# Nanobody variants against a Pseudomonas addiction module antitoxin

Target, an addiction module antitoxin from Pseudomonas: MVDTELGLIAGKVDLRHFELLLEGTSIRAPALIEALREHLVDGLTASEAWTKHGVNMSQFSRRLDVIRAEHRRAATLSEFYPKR

Starting nanobody, numbered sequentially: EVQLVESGGGLVQAGGSLRLFCAASGFTLSNYNMAWLRQAPGKRREWVALINSRGRTHYADSVKDRFTISRDNAKNTVSLQMNSLKPEDTAIYFCARVEGGEYDLWGQGTQVTVSS

Here is the predicted structure of the unmutated complex.
Amino acid sequence: MVDTELGLIAGKVDLRHFELLLEGTSIRAPALIEALREHLVDGLTASEAWTKHGVNMSQFSRRLDVIRAEHRRAATLSEFYPKR
Amino acid sequence: EVQLVESGGGLVQAGGSLRLFCAASGFTLSNYNMAWLRQAPGKRREWVALINSRGRTHYADSVKDRFTISRDNAKNTVSLQMNSLKPEDTAIYFCARVEGGEYDLWGQGTQVTVSS
């Protein structure tokens, strides 16, 4: 369900996939993690997710970009790890 | 022609209950994340609740533990059970479809008025 060229599709990200991407980043703030998860995995709009958790819009947006960058890096690396 | 049609609105006393319904036509509702939003007079539209395609639910803090969003796949509907209603819940309630993290389809809205 994930398109490596278009990035992560909000509301369509698998929970385990999100968790693995998160592990590859330095993101640790619980409110920010919950907002990112609720947007990417559960499908709240970005503004609803950051507002619900009291997260600054700029911080949410920057960290969403970090998750997307990690996704692209992982997708590129997967060429060297055949699916078996 | 895809559309959403809300129903179930009305006038109710504070402390009372209402159940809103949203009927989808032209698409299979259970394949989408669906939301309820509301707009009080003179205010911007605010999110109320969401149910995702996997059935997980989320609520705005102002309605948590009083409102329940659910879906009925057989009827292609989503509903909002509203309990312990307060005058500040007075608003036009809209059903919306979520695609790609954005609202891409809206109903016309149904009026809910809670009198003290």
């Amino acid at each position: 369900m994930v398109d490596t060229e278009l990035g992560l599709i909000a509301g369509k990200v698998d929970l385990r996939h999100f968790e693995l991407l998160l592990e590859g980043t330095s993101i640790r703030a619980p409110a920010l993690i919950e907002a990112l998860r609720e947007h990417l995995v559960d499908g709240l709009t970005a503004s609803e997710a950051w507002t619900k958790h009291g997260v600054n819009m700029s911080q949410f947006s920057r960290r969403l970009d970090v998750i997307r960058a990690e996704h692209r890096r992982a997708a590129t690396l997967s060429e060297f790890y055949p699916k078996r | 022609e895809v559309q959403l049609v809300e129903s179930g609105g009305g006038l109710v006393q504070a402390g009372g209950s209402l159940r809103l319904f949203c009927a989808a036509s032209g698409f299979t509702l259970s394949n989408y994340n669906m939301a309820w939003l509301r707009q009080a007079p003179g205010k911007r539209r605010e999110w109320v609740a969401l149910i995702n395609s996997r059935g997980r639910t989320h609520y705005a803090d102002s309605v948590k533990d009083r409102f329940t969003i659910s879906r009925d796949n057989a009827k292609n509907t989503v509903s909002l059970q509203m309990n312990s209603l307060k005058p500040e819940d007075t608003a036009i309630y809209f059903c919306a479809r979520v695609e790609g993290g954005e609202y891409d389809l809206w109903g016309q809205g149904t009026q809910v008025t809670v009198s003290s």

All structures and binding changes described here were predicted by a computational model, not observed in experiments.

## Asn31Arg and Gly101Glu

This variant underperformed the starting design, the first template, in silico. Asn31 in CDR1 had grazed target Lys12, while Gly101 in CDR3 lay lightly against target Ala10, His39, Thr45 and Ala46. Arginine may have repelled the lysine, or glutamate lacked room, but no reliable bound structure emerged.

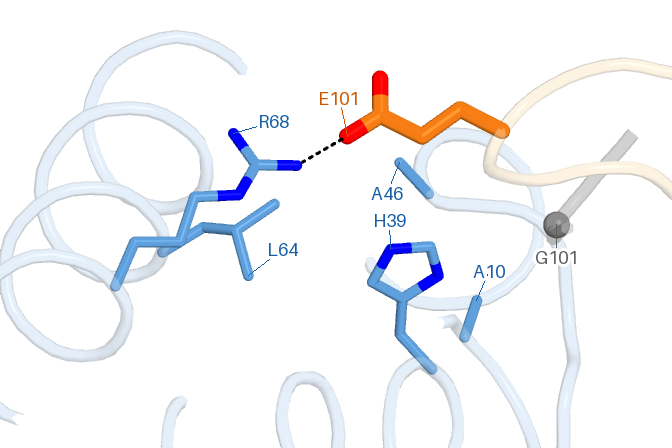
Gly101Glu, with the old residue gray, the new orange, and target Ala10, His39, Ala46, Leu64 and Arg68 blue. Here and below, any dashes link polar atoms that lie close in one sampled model; the text follows the consensus of the predictions, so the two can differ.

## Asn52Leu, Arg56Gly, Tyr59Asp and Gly101Ile

The predicted effect was negative, and the binder could not be placed with confidence. Glycine removed the CDR2 arginine that had formed a salt bridge with target Asp42, a plausible cost, while isoleucine may have crowded position 101.

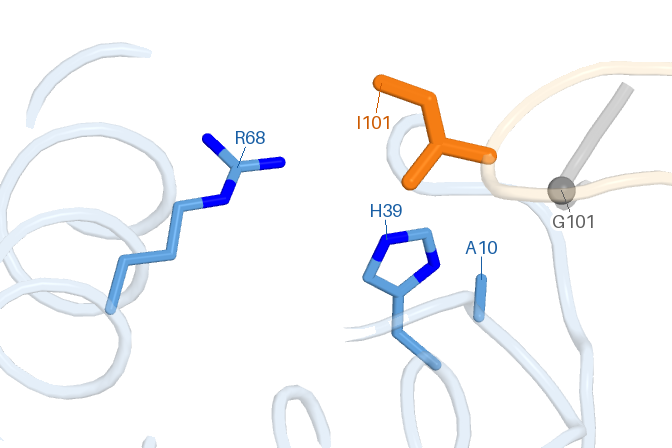
Gly101Ile beside target Ala10, His39 and Arg68.

## Asn33Thr, Asn52Tyr, Arg56Lys and Gly101Leu

The modelled interaction got weaker, leaving the pose uncertain. Lysine preserved the positive charge at position 56, but that was not enough. Asn33, Asn52 and Gly101 had all skimmed the target, so branched or bulky replacements may have fitted poorly.

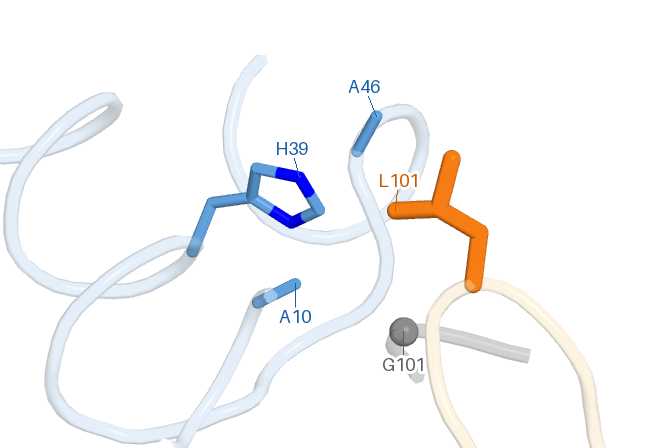
Gly101Leu overlaid on the template's pose, with target Ala10, His39 and Ala46.

## Gly101Ser and Tyr103Val

With this CDR3 pair, the modelled interface deteriorated. Tyr103 had rested against target Thr45 and Glu48 and hydrogen-bonded to the latter. Valine offers neither ring nor hydroxyl, though without a dependable structure its role could not be separated from the serine's.

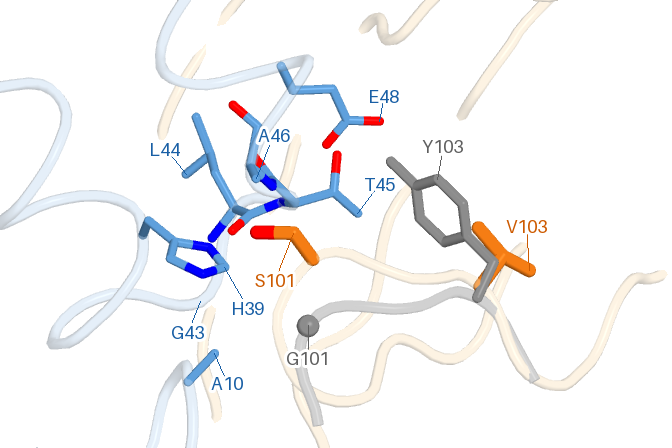
Gly101Ser and Tyr103Val overlaid on the template's pose, with target residues including His39, Thr45 and Glu48.

## Asn52Arg, Tyr59Leu and Val98Ile

These changes underperformed in silico, so the starting design remained the template. The old residues had made only glancing contacts, Asn52 with target Val41 and Asp42. An arginine near an aspartate can look attractive, but salt bridges also need suitable geometry, and no convincing complex was found.

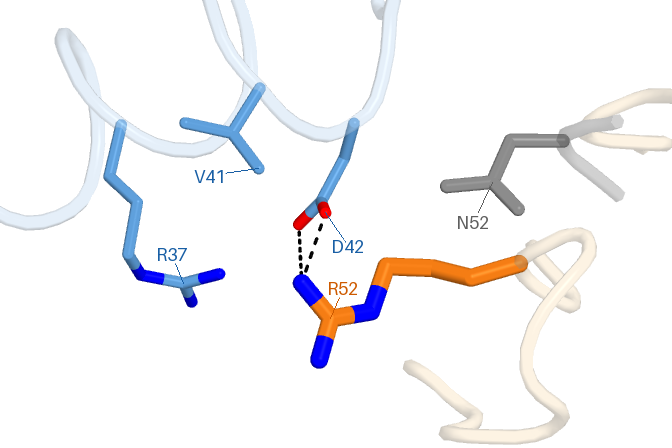
Asn52Arg near target Arg37, Val41 and Asp42.

## Leu50Phe and Arg54Gln

The modelled interface improved, and this CDR2 variant became the template. Leu50 had contacted only target Leu44, whereas phenylalanine covered Asp42, Gly43 and Leu44. A flat ring plausibly suited this target loop, where glycine leaves the backbone accessible.

Gln54 gave up arginine's hydrogen bond to the backbone of target Val41. Elsewhere, Asn52 gained a hydrogen bond to the backbone of target Asp42, Arg56 settled against that same aspartate, and Glu99 formed a salt bridge with target Lys12. The ring seemed the likelier contributor, although neither change was tested alone.

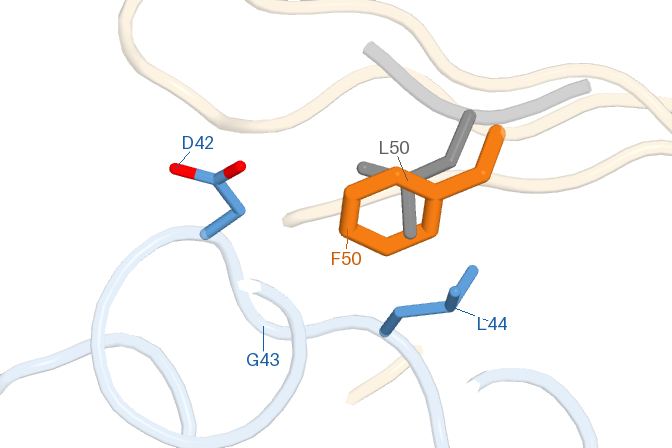
Leu50Phe with target Asp42, Gly43 and Leu44.

## Leu29Phe, Gly55Leu, Gly100Ala and Glu102Lys

This variant outperformed the template in silico and replaced it. The contacts did not explain why. Positions 29 and 55 still made no lasting contact, 100 still brushed target Ile9 and Ala10, and 102 still grazed target Thr45. Binder Arg56 even came close to the like-charged target Arg37.

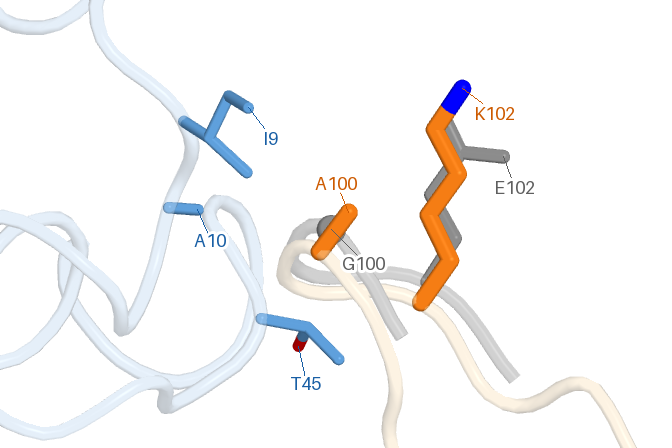
Gly100Ala and Glu102Lys near target Ile9, Ala10 and Thr45.

## Thr28Ala, Leu55Gly, Glu99Asp and Lys102Glu

Together these had a negative predicted effect. Asp99 lost the salt bridge that glutamate had made with target Lys12, probably because aspartate is one methylene shorter. Contacts at the other positions were unaltered, but reversing two of the preceding changes may also have mattered.

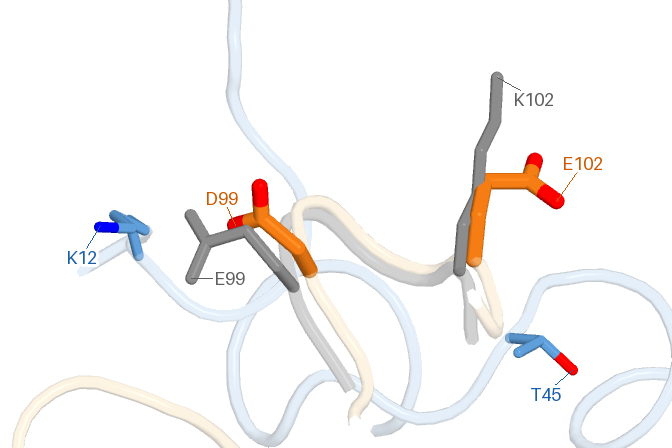
Lys102Glu and Glu99Asp with target Lys12 and Thr45.

## Phe50Leu and Glu99Asp

The modelled interaction got much weaker. Leucine reached target Leu44 but no longer covered Asp42 and Gly43, and Asp99 again missed target Lys12. Binder Asn52 also lost its hydrogen bond to the target backbone. That bond had arrived with Phe50, suggesting that the ring helped seat its neighbours.

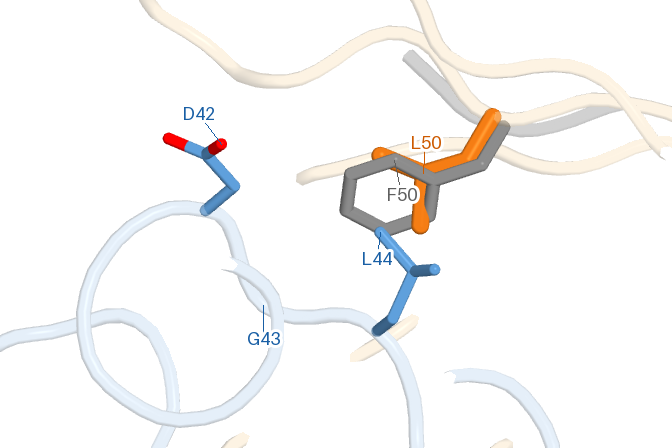
Phe50Leu beside target Asp42, Gly43 and Leu44.

## Asn52Gly and Arg56Asn

Here the modelled interface deteriorated sharply. Both old residues had held target Asp42. Gly52 had no side chain to bond with its backbone, and Asn56 offered only a hydrogen bond in place of arginine's salt bridge and packing. Loosening two holds on one residue probably explained the large loss.

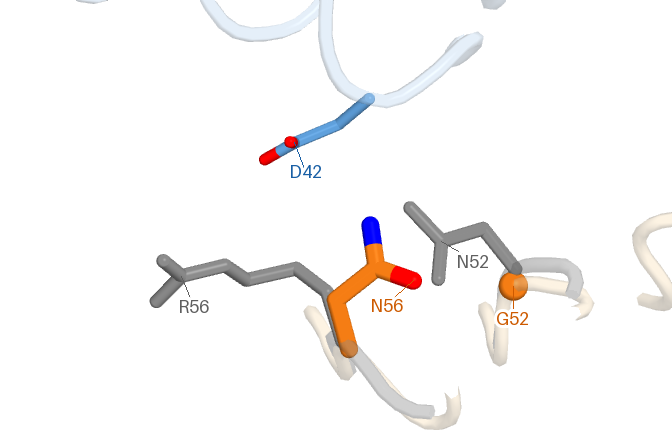
Arg56Asn and Asn52Gly around target Asp42.

## Phe50Val and Lys102Trp

The predicted effect was strongly negative, with no trustworthy pose. Valine was presumably too short to span target Asp42, Gly43 and Leu44 as phenylalanine had. Tryptophan also added bulk where lysine had only brushed target Thr45.

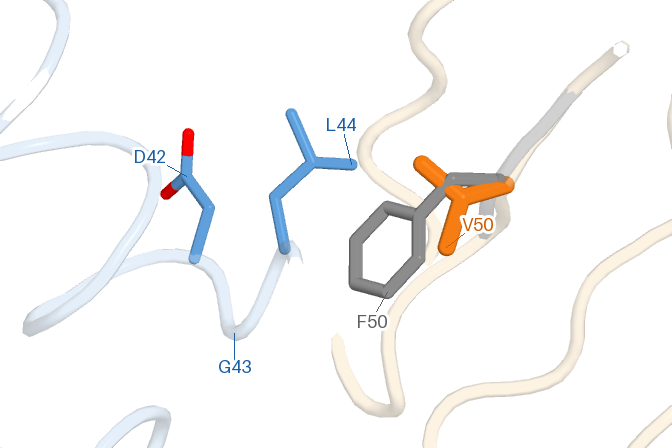
Phe50Val overlaid on the template's pose, with target Asp42, Gly43 and Leu44.

## Ser30Ala, Ser53Thr and Val98Gly

The modelled interaction got stronger, and all three changes entered the template. Positions 30 and 53 had no persistent target contact before or after, and Gly98 lost valine's faint touch on target Gly43. Glycine may have let CDR3 settle more comfortably, but the contacts offered no explanation.

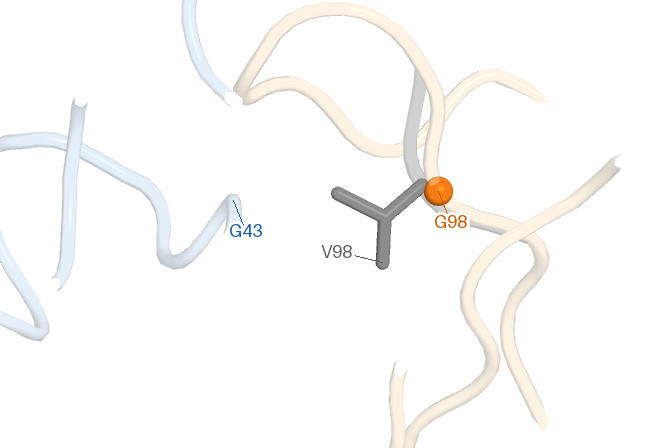
Val98Gly near target Gly43.

## Asn31Lys and Asn33Thr

This CDR1 pair underperformed badly in silico and yielded no reliable complex. Asn31 had lain near target Lys12, which another lysine might repel. Asn33 had skimmed target Asp42 and Gly43, where branched threonine might fit awkwardly. Either change could have been responsible.

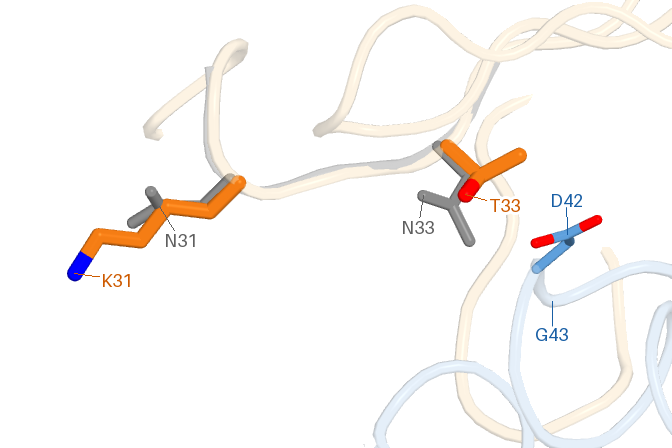
Asn33Thr and Asn31Lys overlaid on the template's pose, with target Asp42 and Gly43.

## Asn31Met and Tyr59Ser

The predicted effect was roughly neutral, and the template was kept. Methionine lost asparagine's marginal contact with target Lys12, while serine grazed target Lys52 as tyrosine had. Neither original side chain therefore appeared essential.

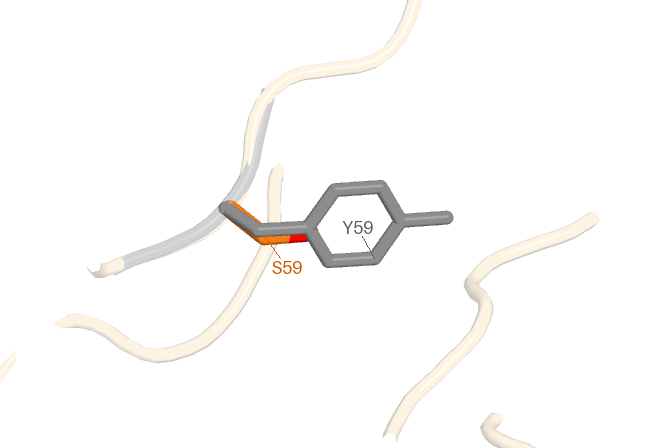
Tyr59Ser, with no target residue close enough to be drawn.

## Tyr59Ser, Glu99Tyr, Gly101Ala and Tyr103Lys

The modelled interface deteriorated greatly, and the binder's placement became uncertain. Tyr59Ser had just been tolerated, pointing suspicion at CDR3. There the changes removed the charge that paired with target Lys12 and the tyrosine that engaged target Thr45 and Glu48, and added a methyl group at the closely surrounded position 101.

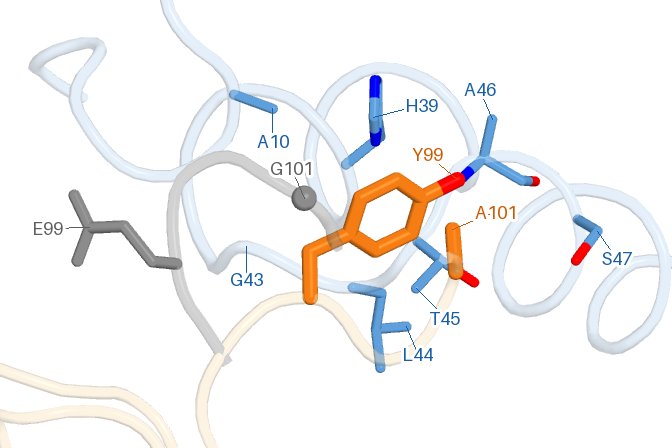
Glu99Tyr and Gly101Ala overlaid on the template's pose, with target Ala10, His39 and Gly43 through Ser47.

## Phe50Tyr and Lys102Met

This variant underperformed the template by a wide margin in silico. Tyrosine still lay against target Gly43 and Leu44 and gained a hydrogen bond to the Gly43 backbone, but lost phenylalanine's contact with target Asp42. Accommodating the hydroxyl may have shifted the ring, so the extra bond need not have been a net gain. Met102 grazed target Thr45 as lysine had, although losing that charge could also have contributed.

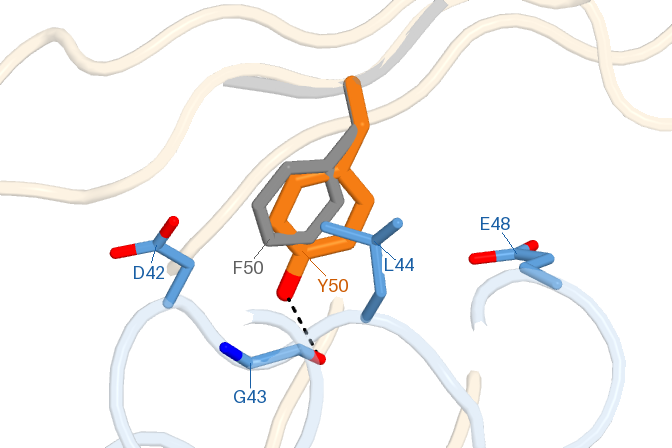
Phe50Tyr with target Asp42, Gly43, Leu44 and Glu48.

## The best design and what the predictions favored

The best design carried Leu29Phe, Ser30Ala, Leu50Phe, Ser53Thr, Arg54Gln, Gly55Leu, Val98Gly, Gly100Ala and Glu102Lys. It far outperformed the starting nanobody in silico, and its interface was predicted with moderate confidence.

Final sequence: EVQLVESGGGLVQAGGSLRLFCAASGFTFANYNMAWLRQAPGKRREWVAFINTQLRTHYADSVKDRFTISRDNAKNTVSLQMNSLKPEDTAIYFCARGEAGKYDLWGQGTQVTVSS

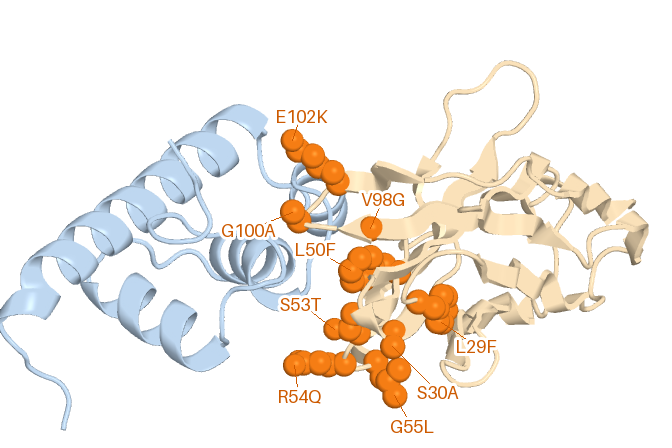
The final complex, with the target pale blue, the binder pale orange and side chains that differ from the start as orange spheres.

The predictions favored a binder gripping the target's Asp42–Thr45 loop. In CDR2, that meant a nonpolar aromatic ring at 50, an asparagine at 52 to bond with the backbone of target Asp42, and an arginine at 56 to pair with its charge. In CDR3, Glu99 supplied an acid long enough to reach target Lys12, and Tyr103 a ring and hydroxyl for target Thr45 and Glu48. Two other binder residues were never varied: framework Trp47 lay against target Leu44, Glu48 and Lys52, and His58 hydrogen-bonded to target Asp42 and Lys52.

Because changes always came in groups, the cautions remained inferences. The predictions disfavored variants with an aliphatic residue or tyrosine at 50, a shorter acid at 99, a positive charge at 31, threonine at 33, or replacements for Asn52, Arg56 or Tyr103. They also favored keeping glycine at 101, since every variant with a side chain there underperformed.